Interviewer: The target is a KTSC domain-containing protein from Salsuginibacillus, with this sequence: MNQNYEPMGSSQIQEVKYDKRTRTLYVKMKNGKTYIHYDVPELEHVSLQSNSEQENYYLTHIYDSYRMRTIEP

The starting antibody Fv, numbered sequentially along each chain, is: VH: QVQLQESGPGLVAPSQSLSITCTVSGFSLTDYDINWVRQPPGKGLEWLGMILSDGLIGYNSALKSRLSISKDNSKSQVFLKMNSLHTDDTARYYCARENEGIMDYWGQGTTLTVSS VL: DIVLTQSPASLSASVGETVTITCRASGNINSYLAWYQQKQGKSPQLLVYSASRLADGVPSRFSGSGSGTQYSLKINSLQPEDFGSYYCQHEIGVPLTFGGGTKLEIK

Backbone model:
């Protein structure tokens, strides 16, 4: 099991960007860190954007489900 | 066919700046990330930084204050700039195409010698 | 930053021998690890990605394995063209890092 996720409550989502052509999800956190997930279905992006508990949805449905890379500010 | 080609000045004096251009063909810079990697003579590979297809940039932490990466998608060019050169910056400089963390195509590299 | 420690730094072996090179990561990289081969005077070339998947055209005598923080590249029945340097690289995040390399020399 992957242990790369960040604890809930320490990072809030600032911006989400999705490139439909490459199926790549970019999740920018308020602390400036960006998570990039590959091969993310468009429906998953829609679900993330429509969820009232966005950070919780991200951590439970996306963070460990799609190949992830991180970029520091 | 996928190709990357580096071009740079060859020889530069200490304290000056380096500018290297990576020209790509066979793919679009809007679809792939580009990495910069250097290798001092007889030594290992050192990652310098990258520019992602969407324009995000990452840098080697130790070199970040001296590095600048940019690109021009329409010209199929990626640019590496490094300021305040030292003789320790003497190396072969590569650009490489990346797909999801994998550097699947590399240029031939261009040699930079920093010497007074 | 994830630090990758390769061992051994250099290795001498004969044609036909089997060798193993290791790469240890300072944190869990979830099998997001690539191996590159660099022959003298040439650019690096991808051998293995995702810890165990061979790149196109790579002979089956190469195999990668590992998980978590510990990974290996195994070369069965060494051929003359296998001598050179080998580097691991993690695929998990920015900054990317390479291991220090392993030089494989003919005995």
């Amino acid at each position: 099991m992957n242990q790369n996720y960040e604890p809930m409550g320490s990072s809030q989502i600032q911006e989400v960007k999705y490139d439909k052509r490459t199926r790549t999800l970019y999740v920018k956190m308020k602390n400036g860190k960006t998570y990039i997930h590959y091969d993310v279905p468009e429906l998953e992006h829609v679900s993330l954007q429509s969820n009232s508990e966005q950070e919780n949805y991200y951590l439970t449905h996306i963070y460990d489900s799609y190949r992830m890379r991180t970029i520091e500010p | 066919q996928v190709q990357l080609q580096e071009s740079g000045p060859g020889l530069v004096a200490p304290s000056q700046s380096l500018s290297i251009t990576c020209t790509v063909s066979g793919f679009s810079l809007t679809d792939y990330d580009i990495n910069w990697v250097r290798q001092p003579p007889g030594k290992g590979l050192e990652w310098l930084g990258m520019i992602l297809s969407d324009g995000l940039i990452g840098y080697n932490s130790a070199l970040k204050s001296r590095l600048s990466i940019s690109k021009d998608n329409s010209k199929s060019q990626v640019f590496l700039k490094m300021n305040s050169l030292h003789t320790d910056d003497t190396a072969r400089y590569y650009c490489a195409r990346e797909n999801e963390g994998i550097m699947d195509y590399w240029g031939q590299g261009t040699t930079l010698t920093v010497s007074s | 930053d994830i630090v990758l420690t390769q061992s051994p730094a250099s290795l001498s072996a004969s044609v036909g021998e089997t060798v193993t090179i290791t790469c240890r990561a300072s944190g869990n990289i979830n099998s997001y690890l690539a191996w590159y081969q660099q022959k003298q005077g040439k650019s690096p070339q991808l051998l293995v990605y995702s810890a165990s998947r061979l790149a196109d055209g790579v002979p089956s005598r190469f195999s990668g394995s590992g998980s978590g923080t510990q990974y290996s590249l195994k070369i069965n029945s060494l051929q003359p063209e296998d001598f050179g340097s080998y580097y691991c690289q993690h695929e998990i995040g920015v900054p990317l890092t390479f291991g220090g390399g392993t030089k494989l020399e003919i005995k």

Designer: Every structure and outcome here is a computed prediction, not a measurement of affinity.

Interviewer: The first round is light G93A, in CDR-L3. What happens?

Designer: It is predicted to bind more tightly and becomes the current lead. The starting design has no reliable placement, whereas this one docks with the alanine grazing target N4, R69 and T70. Such faint contact explains little; perhaps replacing a flexible glycine steadies the loop.

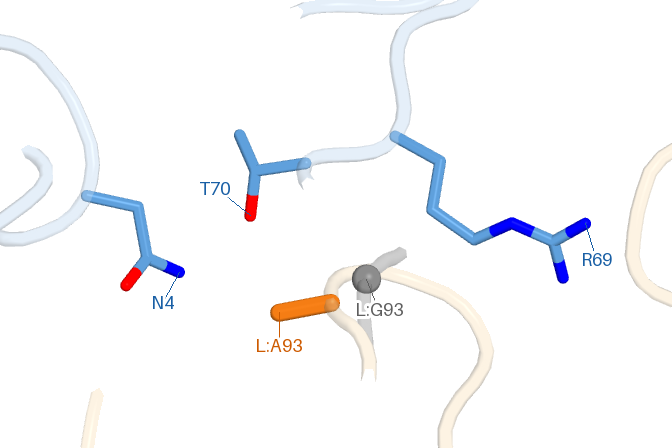
Light G93A beside target N4, R69 and T70, with the old side chain gray, the new one orange and target residues blue. In every panel, a dashed line is a polar contact in that particular model; the discussion ignores those that don't recur across predictions.

Interviewer: What about heavy L56F, in CDR-H2?

Designer: Predicted binding is about the same, so leucine stays. The leucine rests against target Y26, while phenylalanine meets target I71. Heavy L52 loses its own contact with target I71 as others form elsewhere, suggesting an even trade.

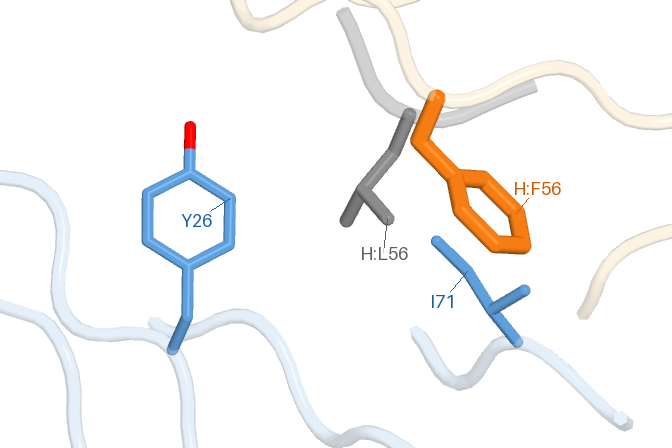
Heavy L56F with target Y26 and I71.

Interviewer: And light Y32W, in CDR-L1?

Designer: That swap is expected to reduce affinity sharply. The tyrosine lies against target R67, but with tryptophan the antibody cannot be placed reliably. Aromatic rings pair well with arginine, yet this larger one may not fit.

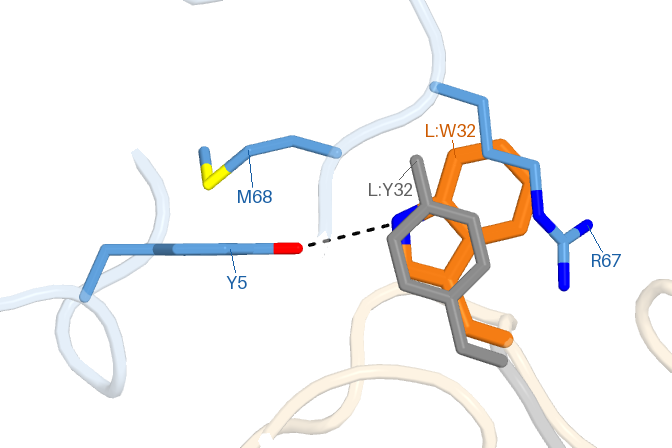
Light Y32W with target Y5, R67 and M68.

Interviewer: How does heavy L52Q, in CDR-H2, fare together with light A93N?

Designer: The modelled interface deteriorates badly. In the current lead, heavy L52 makes a hydrophobic contact with target I71, and light A93 skims the surface. The variant has no dependable pose. Polar glutamine may suit that isoleucine poorly, but either swap could be responsible.

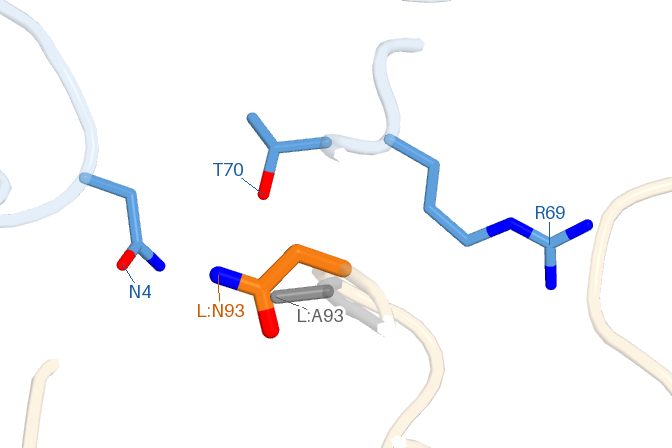
Light A93N, laid onto the earlier design's pose, with target N4, R69 and T70.

Interviewer: What does light Y32M do?

Designer: It is predicted to bind more weakly. The ring that meets target R67 is gone, and the docking becomes uncertain. Since neither methionine nor tryptophan stands in for it, tyrosine's particular shape or hydroxyl probably matters.

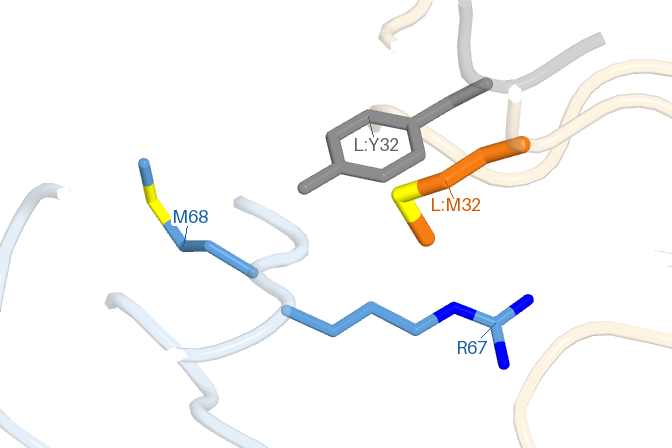
Light Y32M with target R67 and M68.

Interviewer: This round pairs heavy E98Y, in CDR-H3, with light A93S. The result?

Designer: Expected affinity falls steeply. Heavy E98 forms a salt bridge with target R69, which neutral tyrosine cannot reproduce, and no convincing pose emerges. The lost charge is a plausible cause, though the serine's effect cannot be separated out.

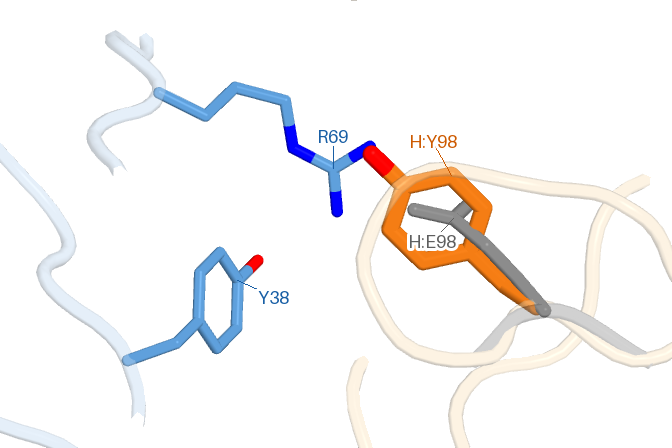
Heavy E98Y, laid onto the earlier design's pose, with target Y38 and R69.

Interviewer: And light A93Q alone?

Designer: The modelled interface holds steady, and alanine is retained. Glutamine brushes target R69 and T70 much as alanine does, though it misses target N4. The position seems to have room for a longer side chain without rewarding it.

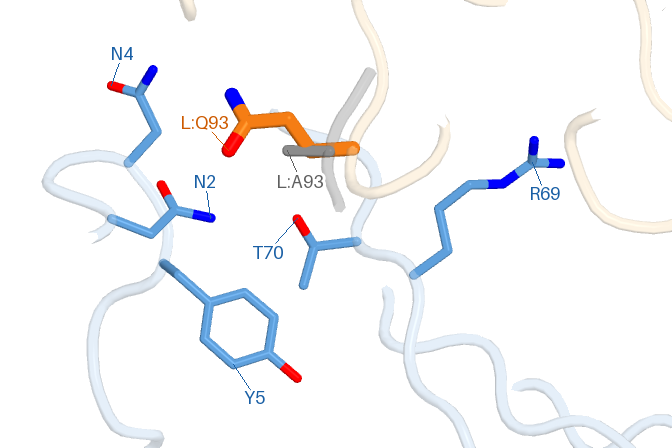
Light A93Q with target N2, N4, Y5, R69 and T70.

Interviewer: What comes of heavy D54S, in CDR-H2, with heavy E100A, in CDR-H3?

Designer: The pair is predicted to bind far more tightly, and both swaps join the current lead. Heavy S54 stays against target Y26 but gives up the aspartate's salt bridge to target K17. Heavy A100, like the glutamate, contacts target Y38 and hydrogen bonds through its backbone to target R67.

Around target R69, heavy G101 and light E91 gain backbone hydrogen bonds and light L96 moves into contact, while the heavy D33 salt bridge and heavy M50 contact disappear. Heavy L52 also leaves target I71. Smaller, uncharged side chains may let the loops seat better, but neither swap can be credited alone.

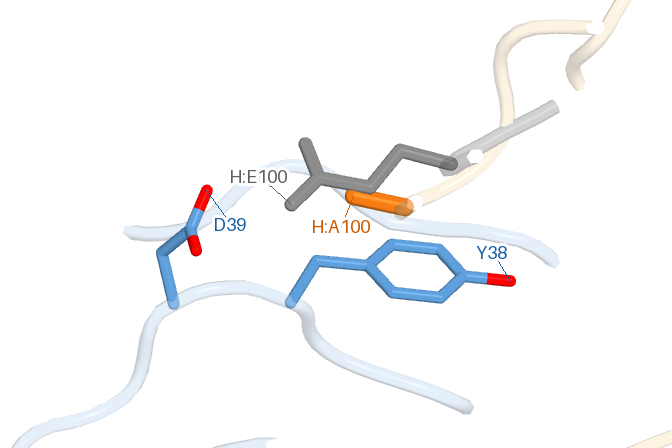
Heavy E100A with target Y38 and D39.

Interviewer: How about heavy T30H, in CDR-H1, plus heavy A100V?

Designer: Together they are expected to reduce affinity. The threonine's hydrogen bond to target R21 gives way to glancing histidine contacts. Valine presses against target Y38 and R67 but lacks alanine's backbone bond, and hydrogen bonds from heavy G101, light Y32 and light S50 to target R67 through R69 vanish too. Branched valine may displace the loop, though histidine could share the blame.

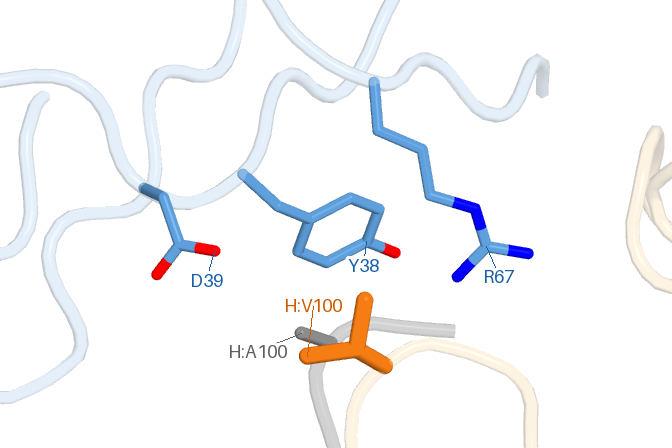
Heavy A100V with target Y38, D39 and R67.

Interviewer: What happens with heavy L52V?

Designer: Predicted affinity hardly moves, so the current lead stands. Leucine only skirts target Y26 and I36 here, while valine sits against that isoleucine. Further contacts appear elsewhere, but they bring no clear benefit.

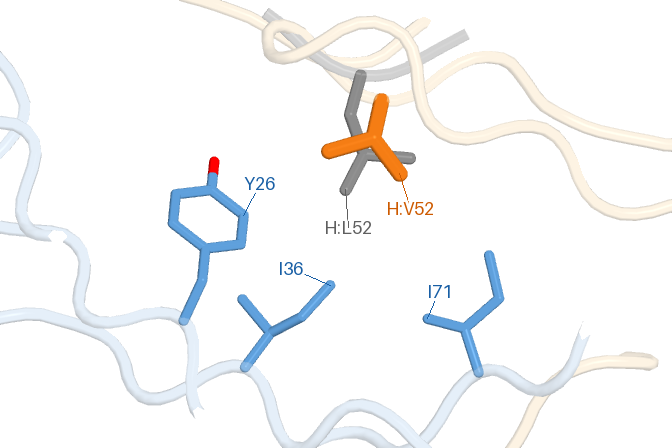
Heavy L52V with target Y26, I36 and I71.

Interviewer: And heavy E98D?

Designer: It is predicted to bind about equally well and is not carried forward. The shorter acid preserves the salt bridge with target R69, although light E91 loses its backbone bond to that arginine. Set beside the tyrosine variant, this suggests charge matters more than length.

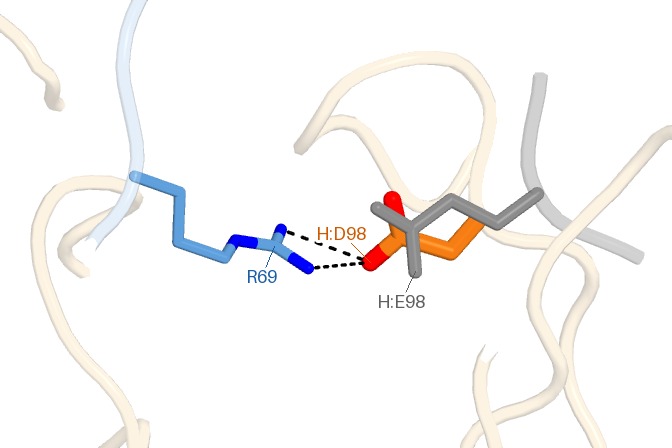
Heavy E98D with target R69.

Interviewer: What does light I92V, in CDR-L3, bring?

Designer: The modelled interface deteriorates markedly. Isoleucine's backbone hydrogen bonds to the backbone of target T70; valine loses that link and leans on target Y5. Heavy A100 also leaves target Y38, and heavy G101 and light S50 lose hydrogen bonds to target R69 and R67, respectively. Trimming one carbon appears to shift the wider fit.

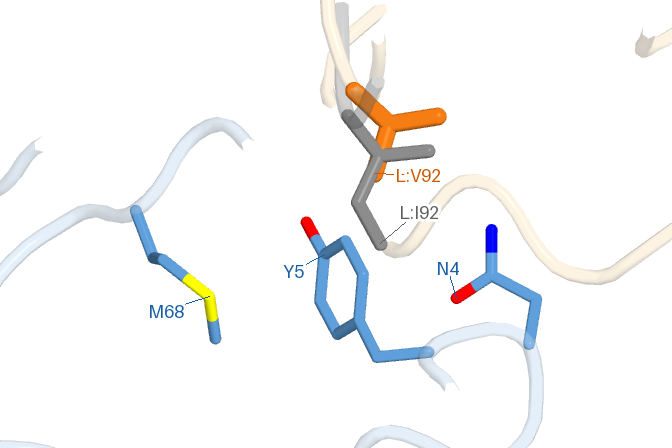
Light I92V with target N4, Y5 and M68.

Interviewer: This round combines light G27V, in CDR-L1, and light S50F, in CDR-L2. How does it fare?

Designer: It is predicted to bind much more weakly. Where glycine grazes target N4, valine settles against target Y5, as do light I2 and A93. Phenylalanine, however, forfeits serine's hydrogen bond to target R67 and finds no stable partner, while heavy G101 and light L96 release target R69. The added packing may not repay those losses, though the swaps are not isolated.

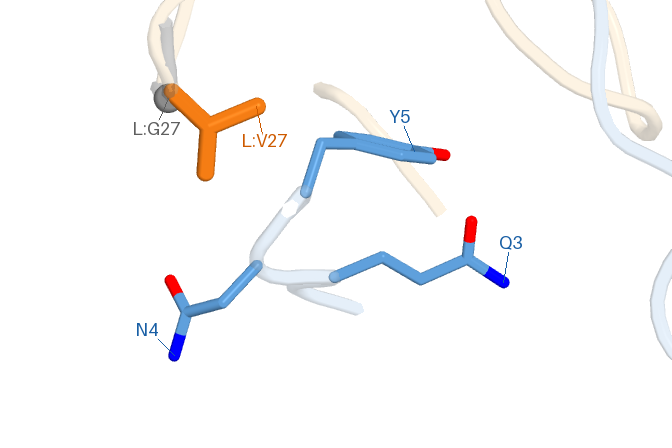
Light G27V with target Q3, N4 and Y5.

Interviewer: What about heavy A100Y alongside light L96D, in CDR-L3?

Designer: Expect a large drop in affinity. Tyrosine keeps alanine's contacts, and aspartate replaces leucine's packing against target R69 with a salt bridge. Yet heavy G101 and light E91 lose their backbone bonds to that arginine, and light S50 loses its bond to target R67. Either the added bulk or the new charge may upset this network.

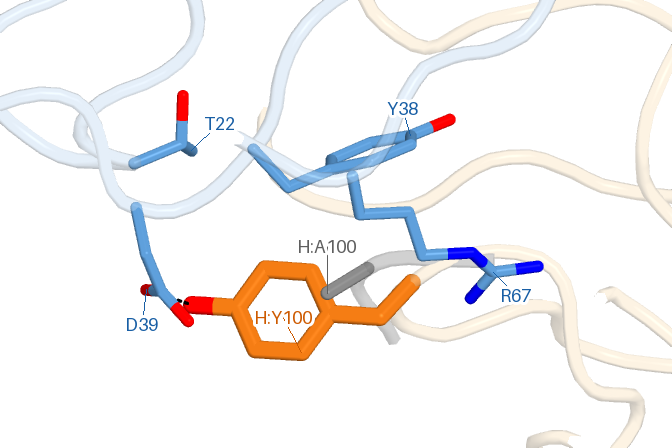
Heavy A100Y with target T22, Y38, D39 and R67.

Interviewer: And heavy D31E, in CDR-H1, with heavy G101E, in CDR-H3?

Designer: Predicted binding is essentially unchanged, and neither is kept. Heavy E31 loses the aspartate's salt bridge to target R21. Heavy E101 exchanges glycine's backbone bonds to target R67 and R69 for packing and a salt bridge with the former. Light S50 and E91 lose their bonds to target R67, while light E91 and heavy D33 gain salt bridges to target R69. Gains and losses seem to cancel.

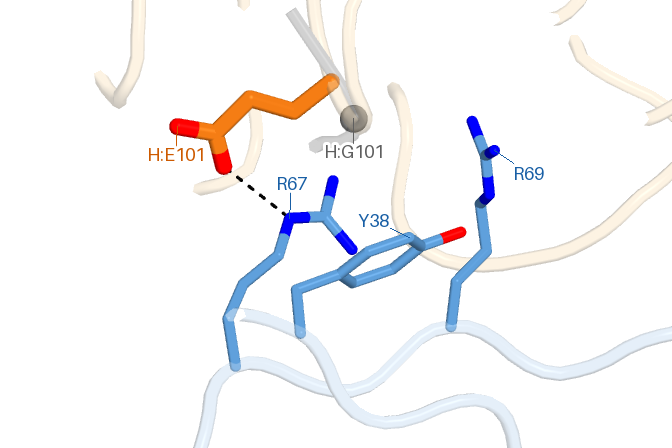
Heavy G101E with target Y38, R67 and R69.

Interviewer: How does light I29V, in CDR-L1, turn out?

Designer: It is predicted to bind more weakly. Neither residue consistently touches the target, and heavy T30 and light N28 actually gain contacts, so the contacts do not explain the result. Isoleucine might support the loop from within.

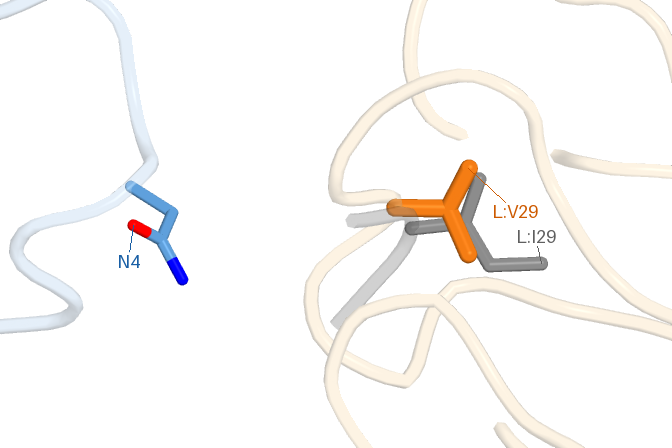
Light I29V with target N4.

Interviewer: What happens with light I92L?

Designer: This swap is expected to enhance affinity and enters the current lead. Leucine keeps the backbone pairing with target T70 and adds packing against target N4 and Y5, while heavy I102 gains contact with target R67. Valine also reaches target Y5, so the advantage probably lies in doing so without breaking the backbone bond.

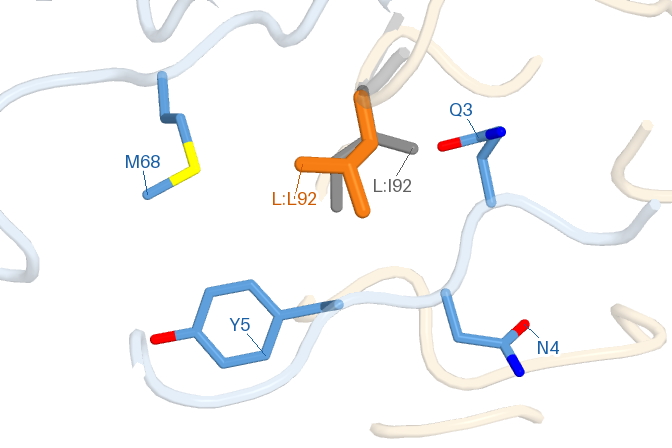
Light I92L with target Q3, N4, Y5 and M68.

Interviewer: And light L96H?

Designer: The modelled interface deteriorates severely, so leucine stays. Histidine maintains the packing against target R69 and even adds a hydrogen bond. Light N30 leaves target Y5, but other contacts form, and the changes do not account well for so large a fall. Together with the aspartate variant, this hints that the site prefers a nonpolar side chain.

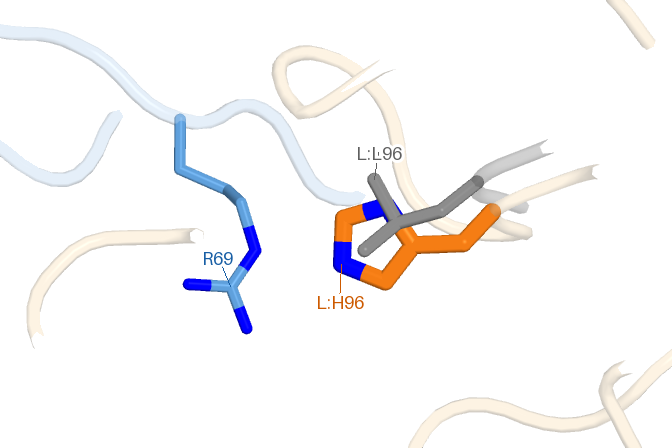
Light L96H with target R69.

Interviewer: Which design is best overall?

Designer: The one carrying heavy D54S and E100A with light I92L and G93A. It is predicted to bind far more tightly than the start, with moderate confidence in its modelled interface.

Its sequence is: VH: QVQLQESGPGLVAPSQSLSITCTVSGFSLTDYDINWVRQPPGKGLEWLGMILSSGLIGYNSALKSRLSISKDNSKSQVFLKMNSLHTDDTARYYCARENAGIMDYWGQGTTLTVSS VL: DIVLTQSPASLSASVGETVTITCRASGNINSYLAWYQQKQGKSPQLLVYSASRLADGVPSRFSGSGSGTQYSLKINSLQPEDFGSYYCQHELAVPLTFGGGTKLEIK

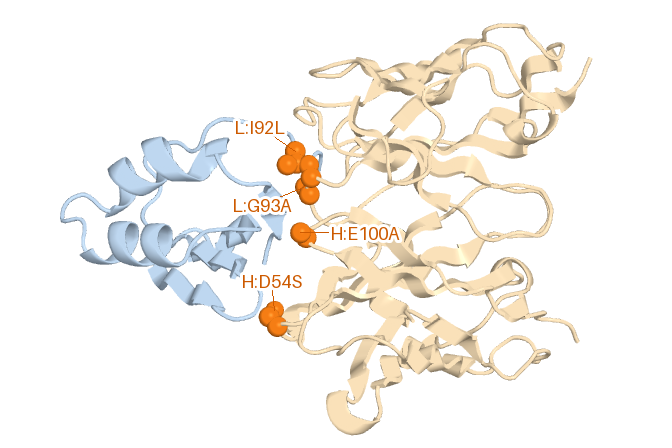
The whole final complex, with the target pale blue, the binder pale orange and side chains that differ from the start as orange spheres.

Interviewer: So what does this target want from a binder?

Designer: The predictions favor a close fit around target R67 through I71. Target R67 takes a salt bridge from light E91, a hydrogen bond from light S50 and packing from light Y32, which also bonds to the backbone of target M68. Target R69 is best served by an acid at heavy 98 and nonpolar leucine at light 96. The backbones of heavy A100, heavy G101 and light E91 help hold these arginines, and small, neutral residues at heavy 54 and 100 are favored as a pair.

Light L92 and V94 pair their backbones with target T70, with the leucine also reaching target N4 and Y5. Hydrophobic heavy L52 and L56 cover target I71 and Y26 and tolerate some nonpolar variation, while polar heavy T30 and acidic heavy D31 engage target R21.

The predictions argue against replacing light Y32, shortening light 29 or 92 to valine, or making light 96 polar. Less certainly, since the evidence comes from paired swaps, they discourage bulk at heavy 100 or light 50. Above all, they favor new contacts that leave the existing backbone hydrogen bonds intact.